# Nanobody designs against an EthD family reductase

## The starting design

The target was an EthD family reductase from Actinomycetes, possibly one domain of it, and the binder was a nanobody. All structures and binding outcomes here were predicted by computation, and none was measured in an assay.

Target sequence: MSKKILTVFTEPVSPEREAEFDKWYSETHVPDVTAIPGVLSVRRFKLPDAEATGAGLADGRRYLAIYELDVDDTRKLDEEMTARITDGRFSMSDALTMDPAPVTVYWDEIPLP

Starting nanobody: QVQLVETGGGLVQAGGSLRLSCAASGNTDNIFSMGWYRQAPGKQRELVAAIQVKDKKSYADSVQGRFTISRDNAKNAVYLQMNSLTPEDTAVYFCNAIDVEAWLGFSFGAYWGQGTQVTVSS

Here is the predicted structure of the unmutated complex.
Amino acid sequence: MSKKILTVFTEPVSPEREAEFDKWYSETHVPDVTAIPGVLSVRRFKLPDAEATGAGLADGRRYLAIYELDVDDTRKLDEEMTARITDGRFSMSDALTMDPAPVTVYWDEIPLP
Amino acid sequence: QVQLVETGGGLVQAGGSLRLSCAASGNTDNIFSMGWYRQAPGKQRELVAAIQVKDKKSYADSVQGRFTISRDNAKNAVYLQMNSLTPEDTAVYFCNAIDVEAWLGFSFGAYWGQGTQVTVSS
Repeated sequence: MSKKILTVFTEPVSPEREAEFDKWYSETHVPDVTAIPGVLSVRRFKLPDAEATGAGLADGRRYLAIYELDVDDTRKLDEEMTARITDGRFSMSDALTMDPAPVTVYWDEIPLP
Repeated sequence: QVQLVETGGGLVQAGGSLRLSCAASGNTDNIFSMGWYRQAPGKQRELVAAIQVKDKKSYADSVQGRFTISRDNAKNAVYLQMNSLTPEDTAVYFCNAIDVEAWLGFSFGAYWGQGTQVTVSS
């Protein structure tokens, strides 16, 4: 198995619902995702100032989750995520905005000496 | 591709009721949430109600207790029963659906109907 990470950039639907979004993410979503075999850990980050960052993947998304993975095939993880969302094993929040939609990216580790 | 068709809007006096309907067609297998948003003139679009798989429902505070969302899985349809309407409920109401797909990573898609006008007169 090879080490990888998954980065997920997200945004709450509004300032009024940001606390609801943050609570759901930390208390419900993270445990749901980390229960999937091969997901080792997660760290969550927030942009210190939404206007301060450049373009790229953040682009209006102030929240970042980084999942540490030990998986051979990320496609299998994608399929498991999708299945658990669509069969209701994951409780998704409507405080998460889809405008802009979340951005998900996998990264391979480059080992350092 | 998901298509959404709304019906049931119209003019009603304050205190009255309306029932909105939204039918989904196309590639509906990966839809996990359907719901209703509304947009009044000069305001941003806001979530009114959503229903997820396993009948998990949520409502905006402003409609809690007055509006009820439900669905008919056989018809791929969701309904919004709107009771005790006030002029502040006047808006264009949009049906929304959210899906998720596993293709080179997983991604979310959002689909919108064309909207139906609801007008509540005093």

Residues are numbered sequentially along each chain, without an antibody numbering scheme.

The nanobody sat across a target helix and the loop after it. In CDR1, Phe32 lay against target Ile85 and Met92. CDR2 followed the loop: Val53 and Lys54 touched target Gly88, while Gln52, Lys56 and Ser58 hydrogen-bonded along the stretch from Ser91 to Asp94. Framework Leu47 also met target Asp94. In CDR3, Val100 and Ala102 rested on the helix, Phe106 reached target Met81 and Thr104, and Phe108 nestled among target Ile85, Met92, Met98 and Pro102.

Each candidate carried several nanobody swaps and was compared with the parent, the best design up to that point.

## K56R + A110G

Predicted affinity decreased with K56R + A110G. Arg56 kept the lysine's hydrogen bond to the target Met92 backbone but lost the one to Ser91, and Gly110 gave up a faint contact with target Met98. The nanobody shifted, bringing its Trp103 onto the target and pulling Ala102 off the helix. Glycine may have loosened CDR3, but the swaps were not separated.

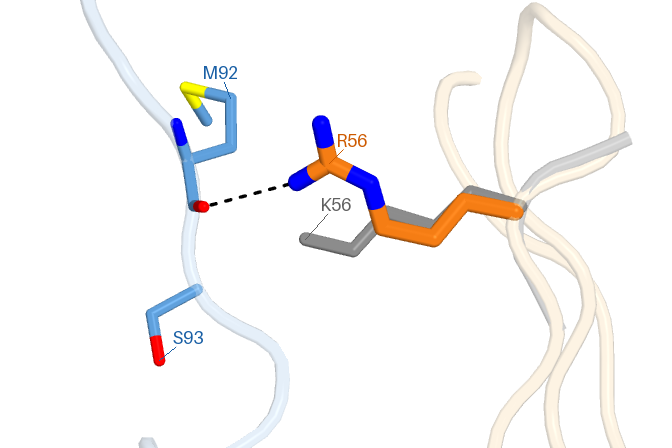
K56R near target Met92 and Ser93, with the old binder laid onto the new pose; close-ups show old side chains in gray, new ones in orange and target residues in blue. Each close-up shows one of several predicted models, with close polar atoms joined by dashes; only those that persist from model to model count as bonds in the text.

## F32W + F106M

F32W + F106M brought a large decrease in predicted affinity. No reliable pose emerged, so the new contacts were unknown. Both phenylalanines had covered hydrophobic target side chains. Tryptophan may have been too bulky beside target Ile85 and Met92, though this pair could not assign the loss to either swap.

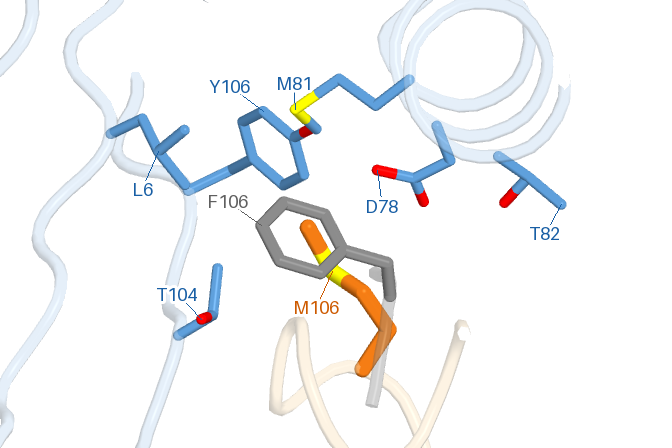
F106M among target Asp78, Met81, Thr82 and Thr104.

## S33M + K56R

With S33M + K56R, predicted affinity increased greatly, and this candidate became the parent. Ser33 had made no lasting contact, whereas the longer Met33 lay along target Met92, Ser93 and Asp94. Arg56 now rested against target Ser91 and hydrogen-bonded to the backbone of Gly88 and Phe90, a natural role for its guanidinium group. Nanobody Ala110 also settled onto target Met98. Since K56R had appeared in a losing candidate too, its value probably depended on the accompanying swap.

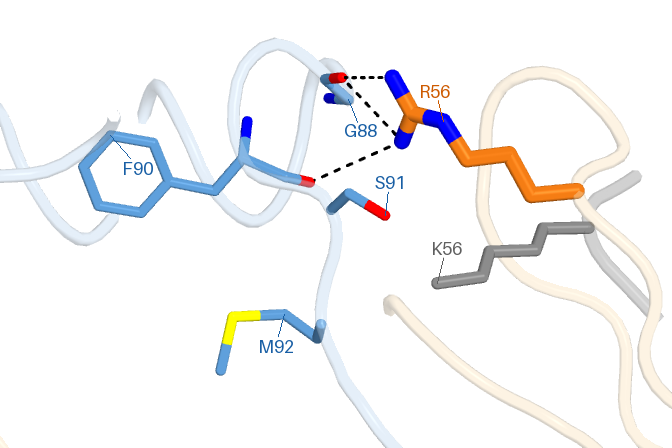
K56R beside target Gly88, Phe90, Ser91 and Met92.

## R56Y + V100L + A102G

Predicted affinity decreased sharply for R56Y + V100L + A102G, and the complex could not be placed with confidence. Tyrosine could hardly have reproduced the arginine's bonds to the target loop. The other swaps altered the fit to the helix, adding bulk over target Thr82 and Ile85 and removing the methyl group that met Asp78 and Glu79.

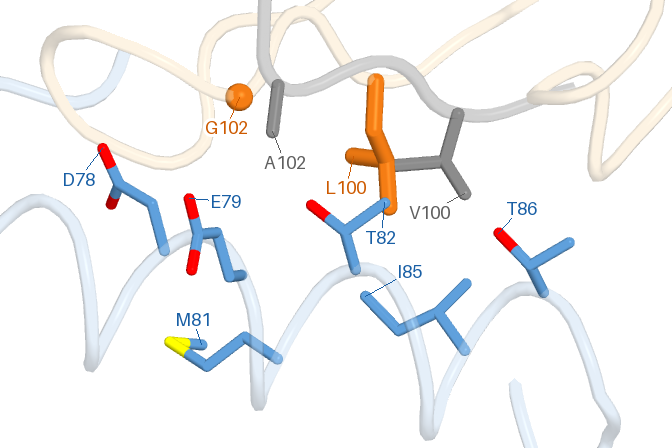
V100L and A102G near target Asp78, Glu79, Thr82 and Ile85.

## Q52D + K54R + S107T

Q52D + K54R + S107T also caused a steep decrease in predicted affinity. The pose was too uncertain to interpret. Gln52 had hydrogen-bonded to the target Met92 backbone, and the shorter, charged aspartate cannot donate such a bond, making it a plausible cause. Lys54 had touched target Gly88, while Ser107 had no stable contact.

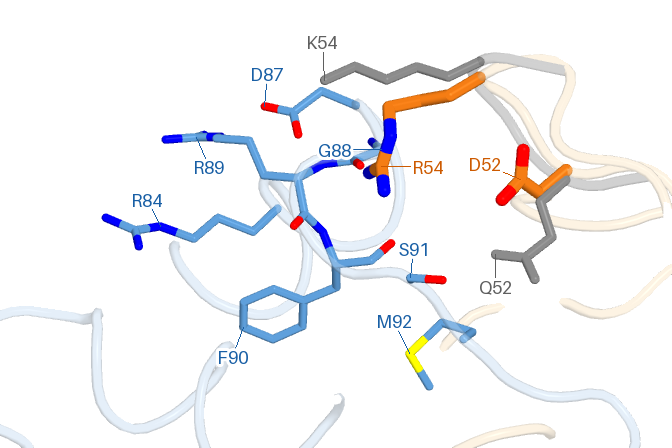
K54R and Q52D near target Gly88, Ser91 and Met92, with the variant laid onto the earlier design's pose.

## V53S + I98L

V53S + I98L left predicted affinity essentially unchanged, and the parent was kept. Ser53 traded the valine's packing on target Thr86 and Gly88 for a hydrogen bond to the Thr86 backbone. Leu98 met target Met98 as isoleucine had, and nanobody Asn30 lost touch with target Thr86. Both positions seemed to allow some latitude.

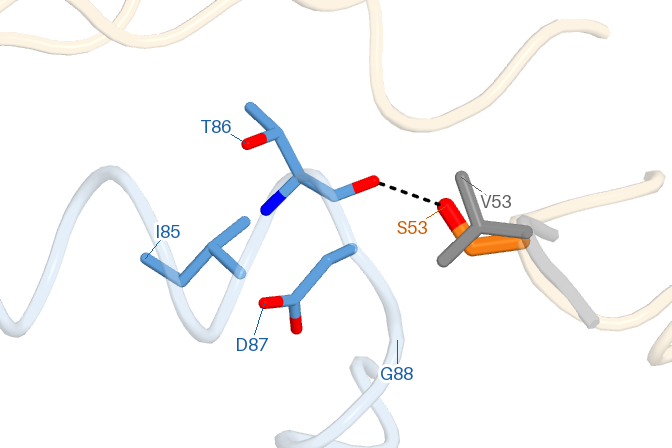
V53S beside target Thr86, Asp87 and Gly88.

## S58P + G105I

A large decrease in predicted affinity followed S58P + G105I. Proline lacked the hydroxyl with which Ser58 had bonded to target Asp94, and Ile105 only grazed target Asp78 and Thr104. The nanobody moved, forming a salt bridge from its Arg45 to target Asp99 but losing the contacts of Val53 and Lys54 with target Gly88. Either swap could have strained the local backbone.

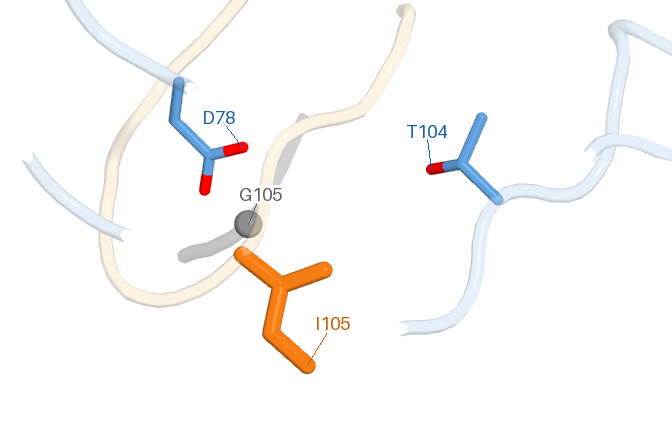
G105I near target Asp78 and Thr104.

## I98A + V100L + G105N

For I98A + V100L + G105N, predicted affinity decreased heavily. Ala98 and Leu100 kept their predecessors' partners, and Asn105 found none. The pose changed, however: nanobody Met33 left target Met92, and Arg56 lost its bond to the target Phe90 backbone. Reshaping CDR3 apparently disturbed the hold of the other loops.

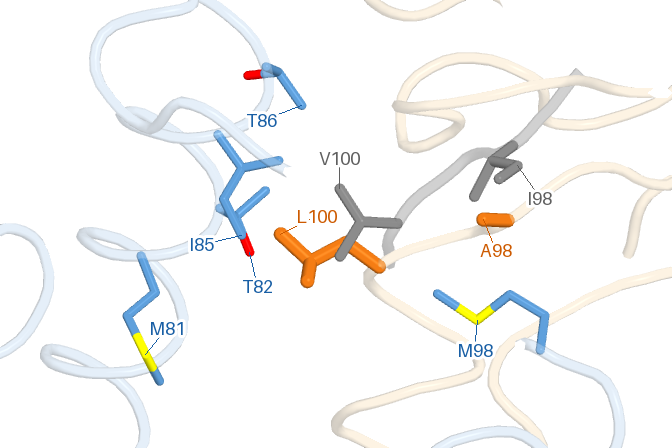
V100L and I98A near target Thr82, Ile85 and Met98.

## Q52M + R56S + F106W

Q52M + R56S + F106W decreased predicted affinity by a wide margin. Met52 still touched target Met92 but had lost the backbone hydrogen bond, and the short Ser56 no longer engaged the loop. Nanobody Met33 also withdrew from target Met92 and Ser93. Trp106 retained the phenylalanine's contacts and added packing on target Thr104, so the damage more likely arose in CDR2.

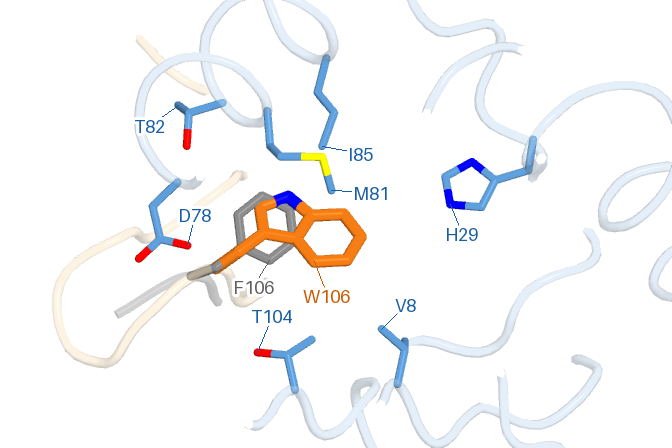
F106W among target Asp78, Met81, Ile85 and Thr104.

## F32I + G105N + F106Y

Predicted affinity showed a major decrease with F32I + G105N + F106Y, which yielded no dependable pose. Isoleucine removed the ring over target Ile85 and Met92, tyrosine added a hydroxyl to a ring that had lain against target Met81, and asparagine replaced a flexible glycine. Their individual effects remained unresolved.

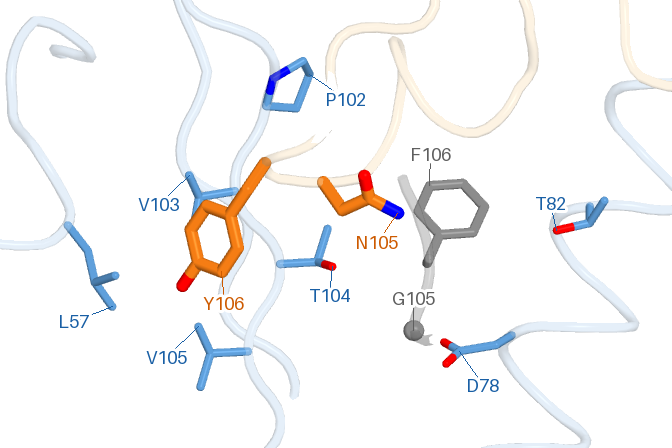
F106Y and G105N near target Asp78, Thr82 and Thr104, with the variant laid onto the earlier design's pose.

## M33H + R56K + F106H

The candidate with M33H + R56K + F106H had a large decrease in predicted affinity. Neither histidine held a steady contact, suggesting that polar rings were poor substitutes beside the target's Met92 and Met81. Lys56 bonded to the target Met92 backbone instead of Gly88 and Phe90. The nanobody shifted, and its Gln52 lost its own bond to target Met92.

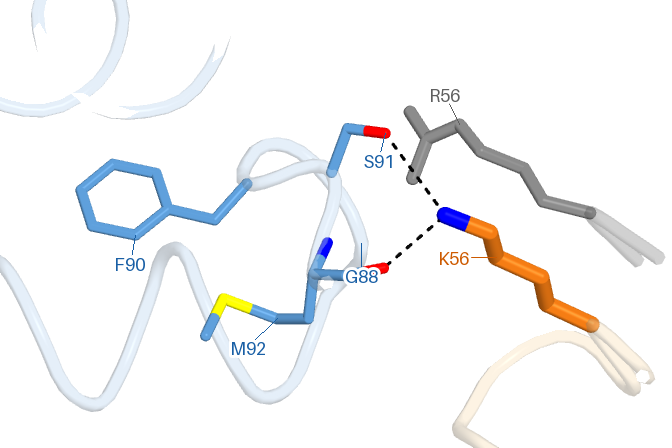
R56K beside target Gly88, Phe90, Ser91 and Met92.

## M33V + R56K + F108E

M33V + R56K + F108E produced another deep decrease in predicted affinity. Val33 no longer reached the loop, and Lys56 merely brushed target Met92. Glu108 abandoned the hydrophobic patch of target Ile85, Met92, Met98 and Pro102, where burying a charge would be costly. In the altered pose, nanobody Trp103 lay on target Trp24 and His29, and Val53 left target Gly88.

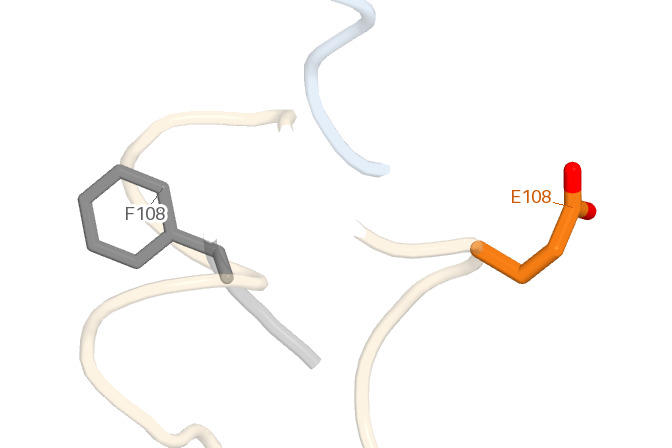
F108E, with the old binder laid onto the new pose and no target residue close enough to be drawn.

## V53P + F106M + G109S

Predicted affinity increased with V53P + F106M + G109S, and all three swaps were carried forward. Pro53 lay against target Asp87 and Gly88, possibly stiffening CDR2. Met106 gave up target Ile85 but kept Asp78, Met81 and the backbone bond to Thr104, while Ser109 made no regular contact. Nanobody Phe32 gained target Thr86 and Gly105 bonded to target Asp78, though some packing was lost elsewhere. Methionine was thus acceptable at 106 here, pointing suspicion for the earlier F32W + F106M result toward tryptophan.

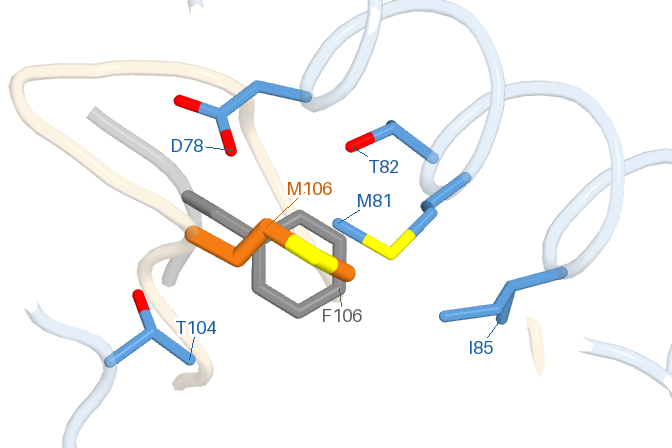
F106M among target Asp78, Met81, Ile85 and Thr104.

## R56M + S58R + F108L

R56M + S58R + F108L led to a pronounced decrease in predicted affinity. Met56 touched the target loop without hydrogen-bonding to it. Arg58 formed salt bridges with target Glu20 and Asp94, but came close to the like-charged target Arg17. Leu108 retained target Met98 and lost Ile85 and Pro102. The new charge pairs apparently could not offset the missing backbone bonds and ring packing.

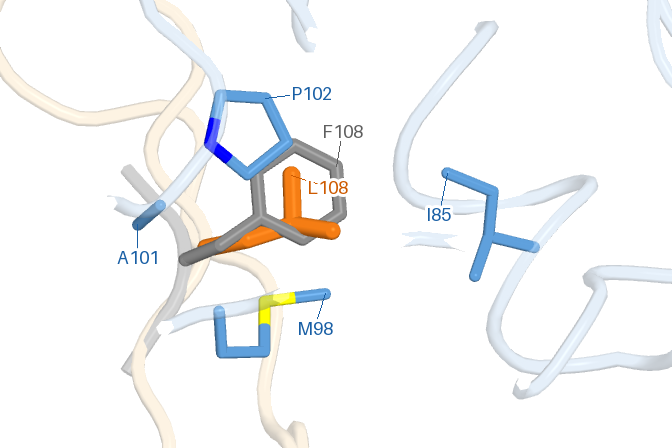
F108L near target Ile85, Met98 and Pro102.

## I98K + A102V + W103G

An increase in predicted affinity came with I98K + A102V + W103G, making this the new parent. Val102 kept the alanine's contacts with target Asp78 and Glu79 and extended to Thr82. Lys98 still lay against target Met98, presumably through its aliphatic stem, and Gly103 replaced a tryptophan that had no stable partner. Fuller coverage of the helix may have helped, but nanobody Gly105 and Met106 lost their backbone bonds to the target, so the contacts explained the gain only partly.

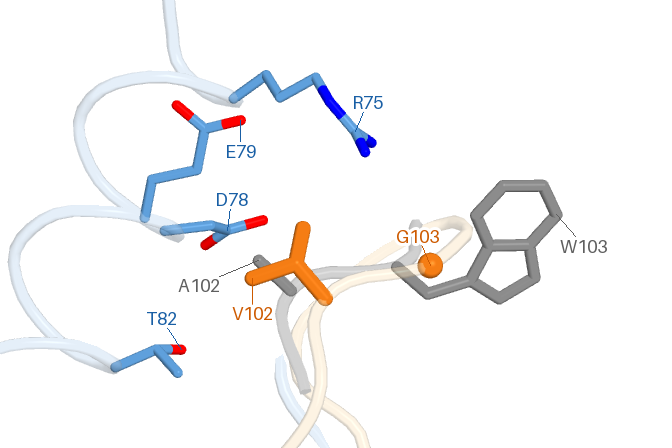
A102V and W103G near target Asp78, Glu79 and Thr82.

## F32I + A50S + S109P

F32I + A50S + S109P decreased predicted affinity. Ile32 held target Ile85 and Met92 but not Thr86. Ser50 gained a hydrogen bond to target Asp94, while Pro109 lost a slight contact with target Met98. Nanobody Val100 and Val102 slipped from target Ile85 and Glu79, respectively, so poorer packing on the helix may have outweighed the added bond.

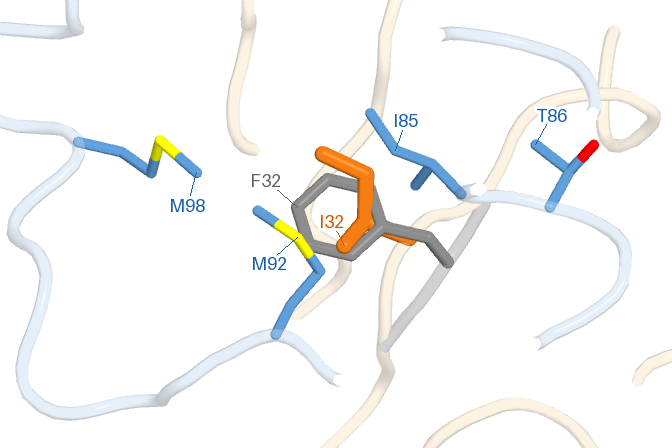
F32I beside target Ile85, Thr86 and Met92.

## A50Y + P53T + V100L

With A50Y + P53T + V100L, predicted affinity decreased. Thr53 added a bond to the target Thr86 backbone, and Leu100 kept the valine's partners. Tyr50 pressed against target Asp94, which gained a hydrogen bond from nanobody Tyr37 and a salt bridge from Lys98 but lost Leu47 and Ser58. Nanobody Val102 also left target Glu79. The bulky tyrosine may have displaced a better arrangement.

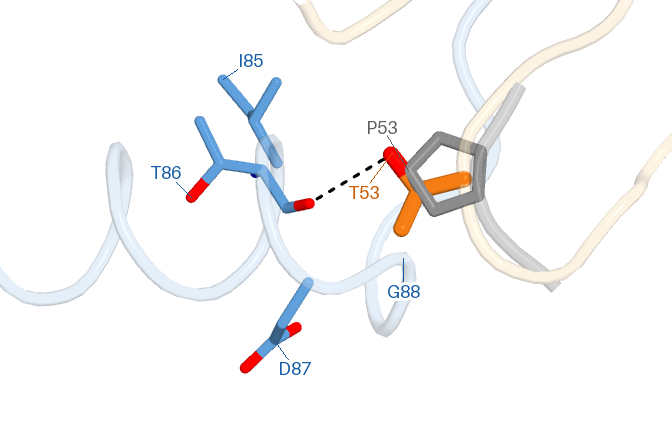
P53T beside target Thr86, Asp87 and Gly88.

## N30I + F32R + F108W

Predicted affinity decreased drastically for N30I + F32R + F108W, and no trustworthy pose was found. Asn30 had only skimmed target Thr86, but both phenylalanines had packed around target Ile85. Arginine probably suited that nonpolar surface poorly, and tryptophan may have crowded target Met98 and Pro102.

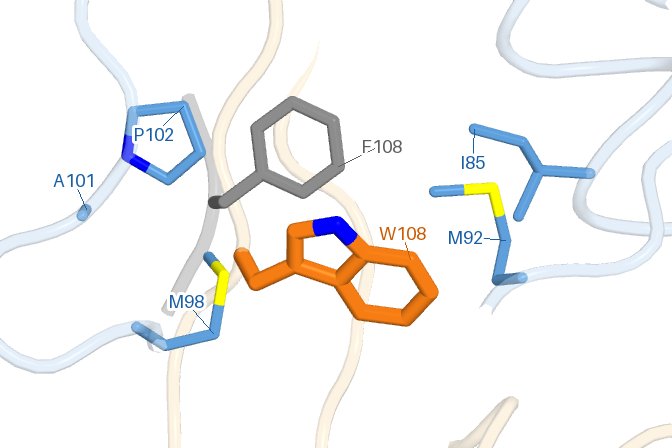
F108W near target Ile85, Met92, Met98 and Pro102.

## The best design

The best design was the candidate that introduced I98K + A102V + W103G, with S33M + K56R and V53P + F106M + G109S inherited. Its predicted affinity was greatly increased over the start, and its interface was modelled with confidence.

Final nanobody: QVQLVETGGGLVQAGGSLRLSCAASGNTDNIFMMGWYRQAPGKQRELVAAIQPKDRKSYADSVQGRFTISRDNAKNAVYLQMNSLTPEDTAVYFCNAKDVEVGLGMSFSAYWGQGTQVTVSS

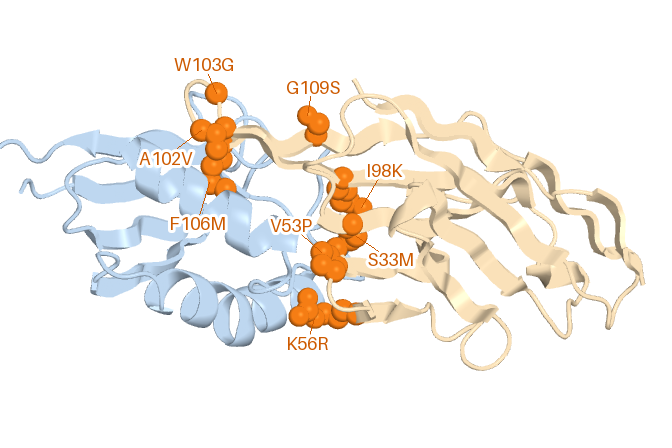
The whole final complex, with the target in pale blue, the binder in pale orange and side chains that differ from the start as orange spheres.

## What this target wants from a binder

Because swaps always came in groups, preferences at single positions remained inferences. The predictions favored hydrophobic coverage of target Ile85, Met92, Met98 and Pro102, supplied by nanobody Phe32 and Phe108, with the long Met33 lying along the loop. On the target helix, they favored compact valines at nanobody positions 100 and 102 and a nonpolar side chain such as methionine at 106.

The target loop was best matched by hydrogen-bond donors: nanobody Gln52 to the Met92 backbone, Arg56 to the Gly88 backbone and Ser58 to Asp94. Nanobody positions 53 and 98 were more permissive, and position 103 needed no large side chain.

The predictions argued against charge on the hydrophobic patch and bulk beside target Asp94. Every candidate that replaced nanobody Phe32, Phe108 or Gly105, gave up Met33 or Arg56, or put leucine at 100 had decreased predicted affinity. New salt bridges rescued none of the candidates that lost established packing or hydrogen bonds.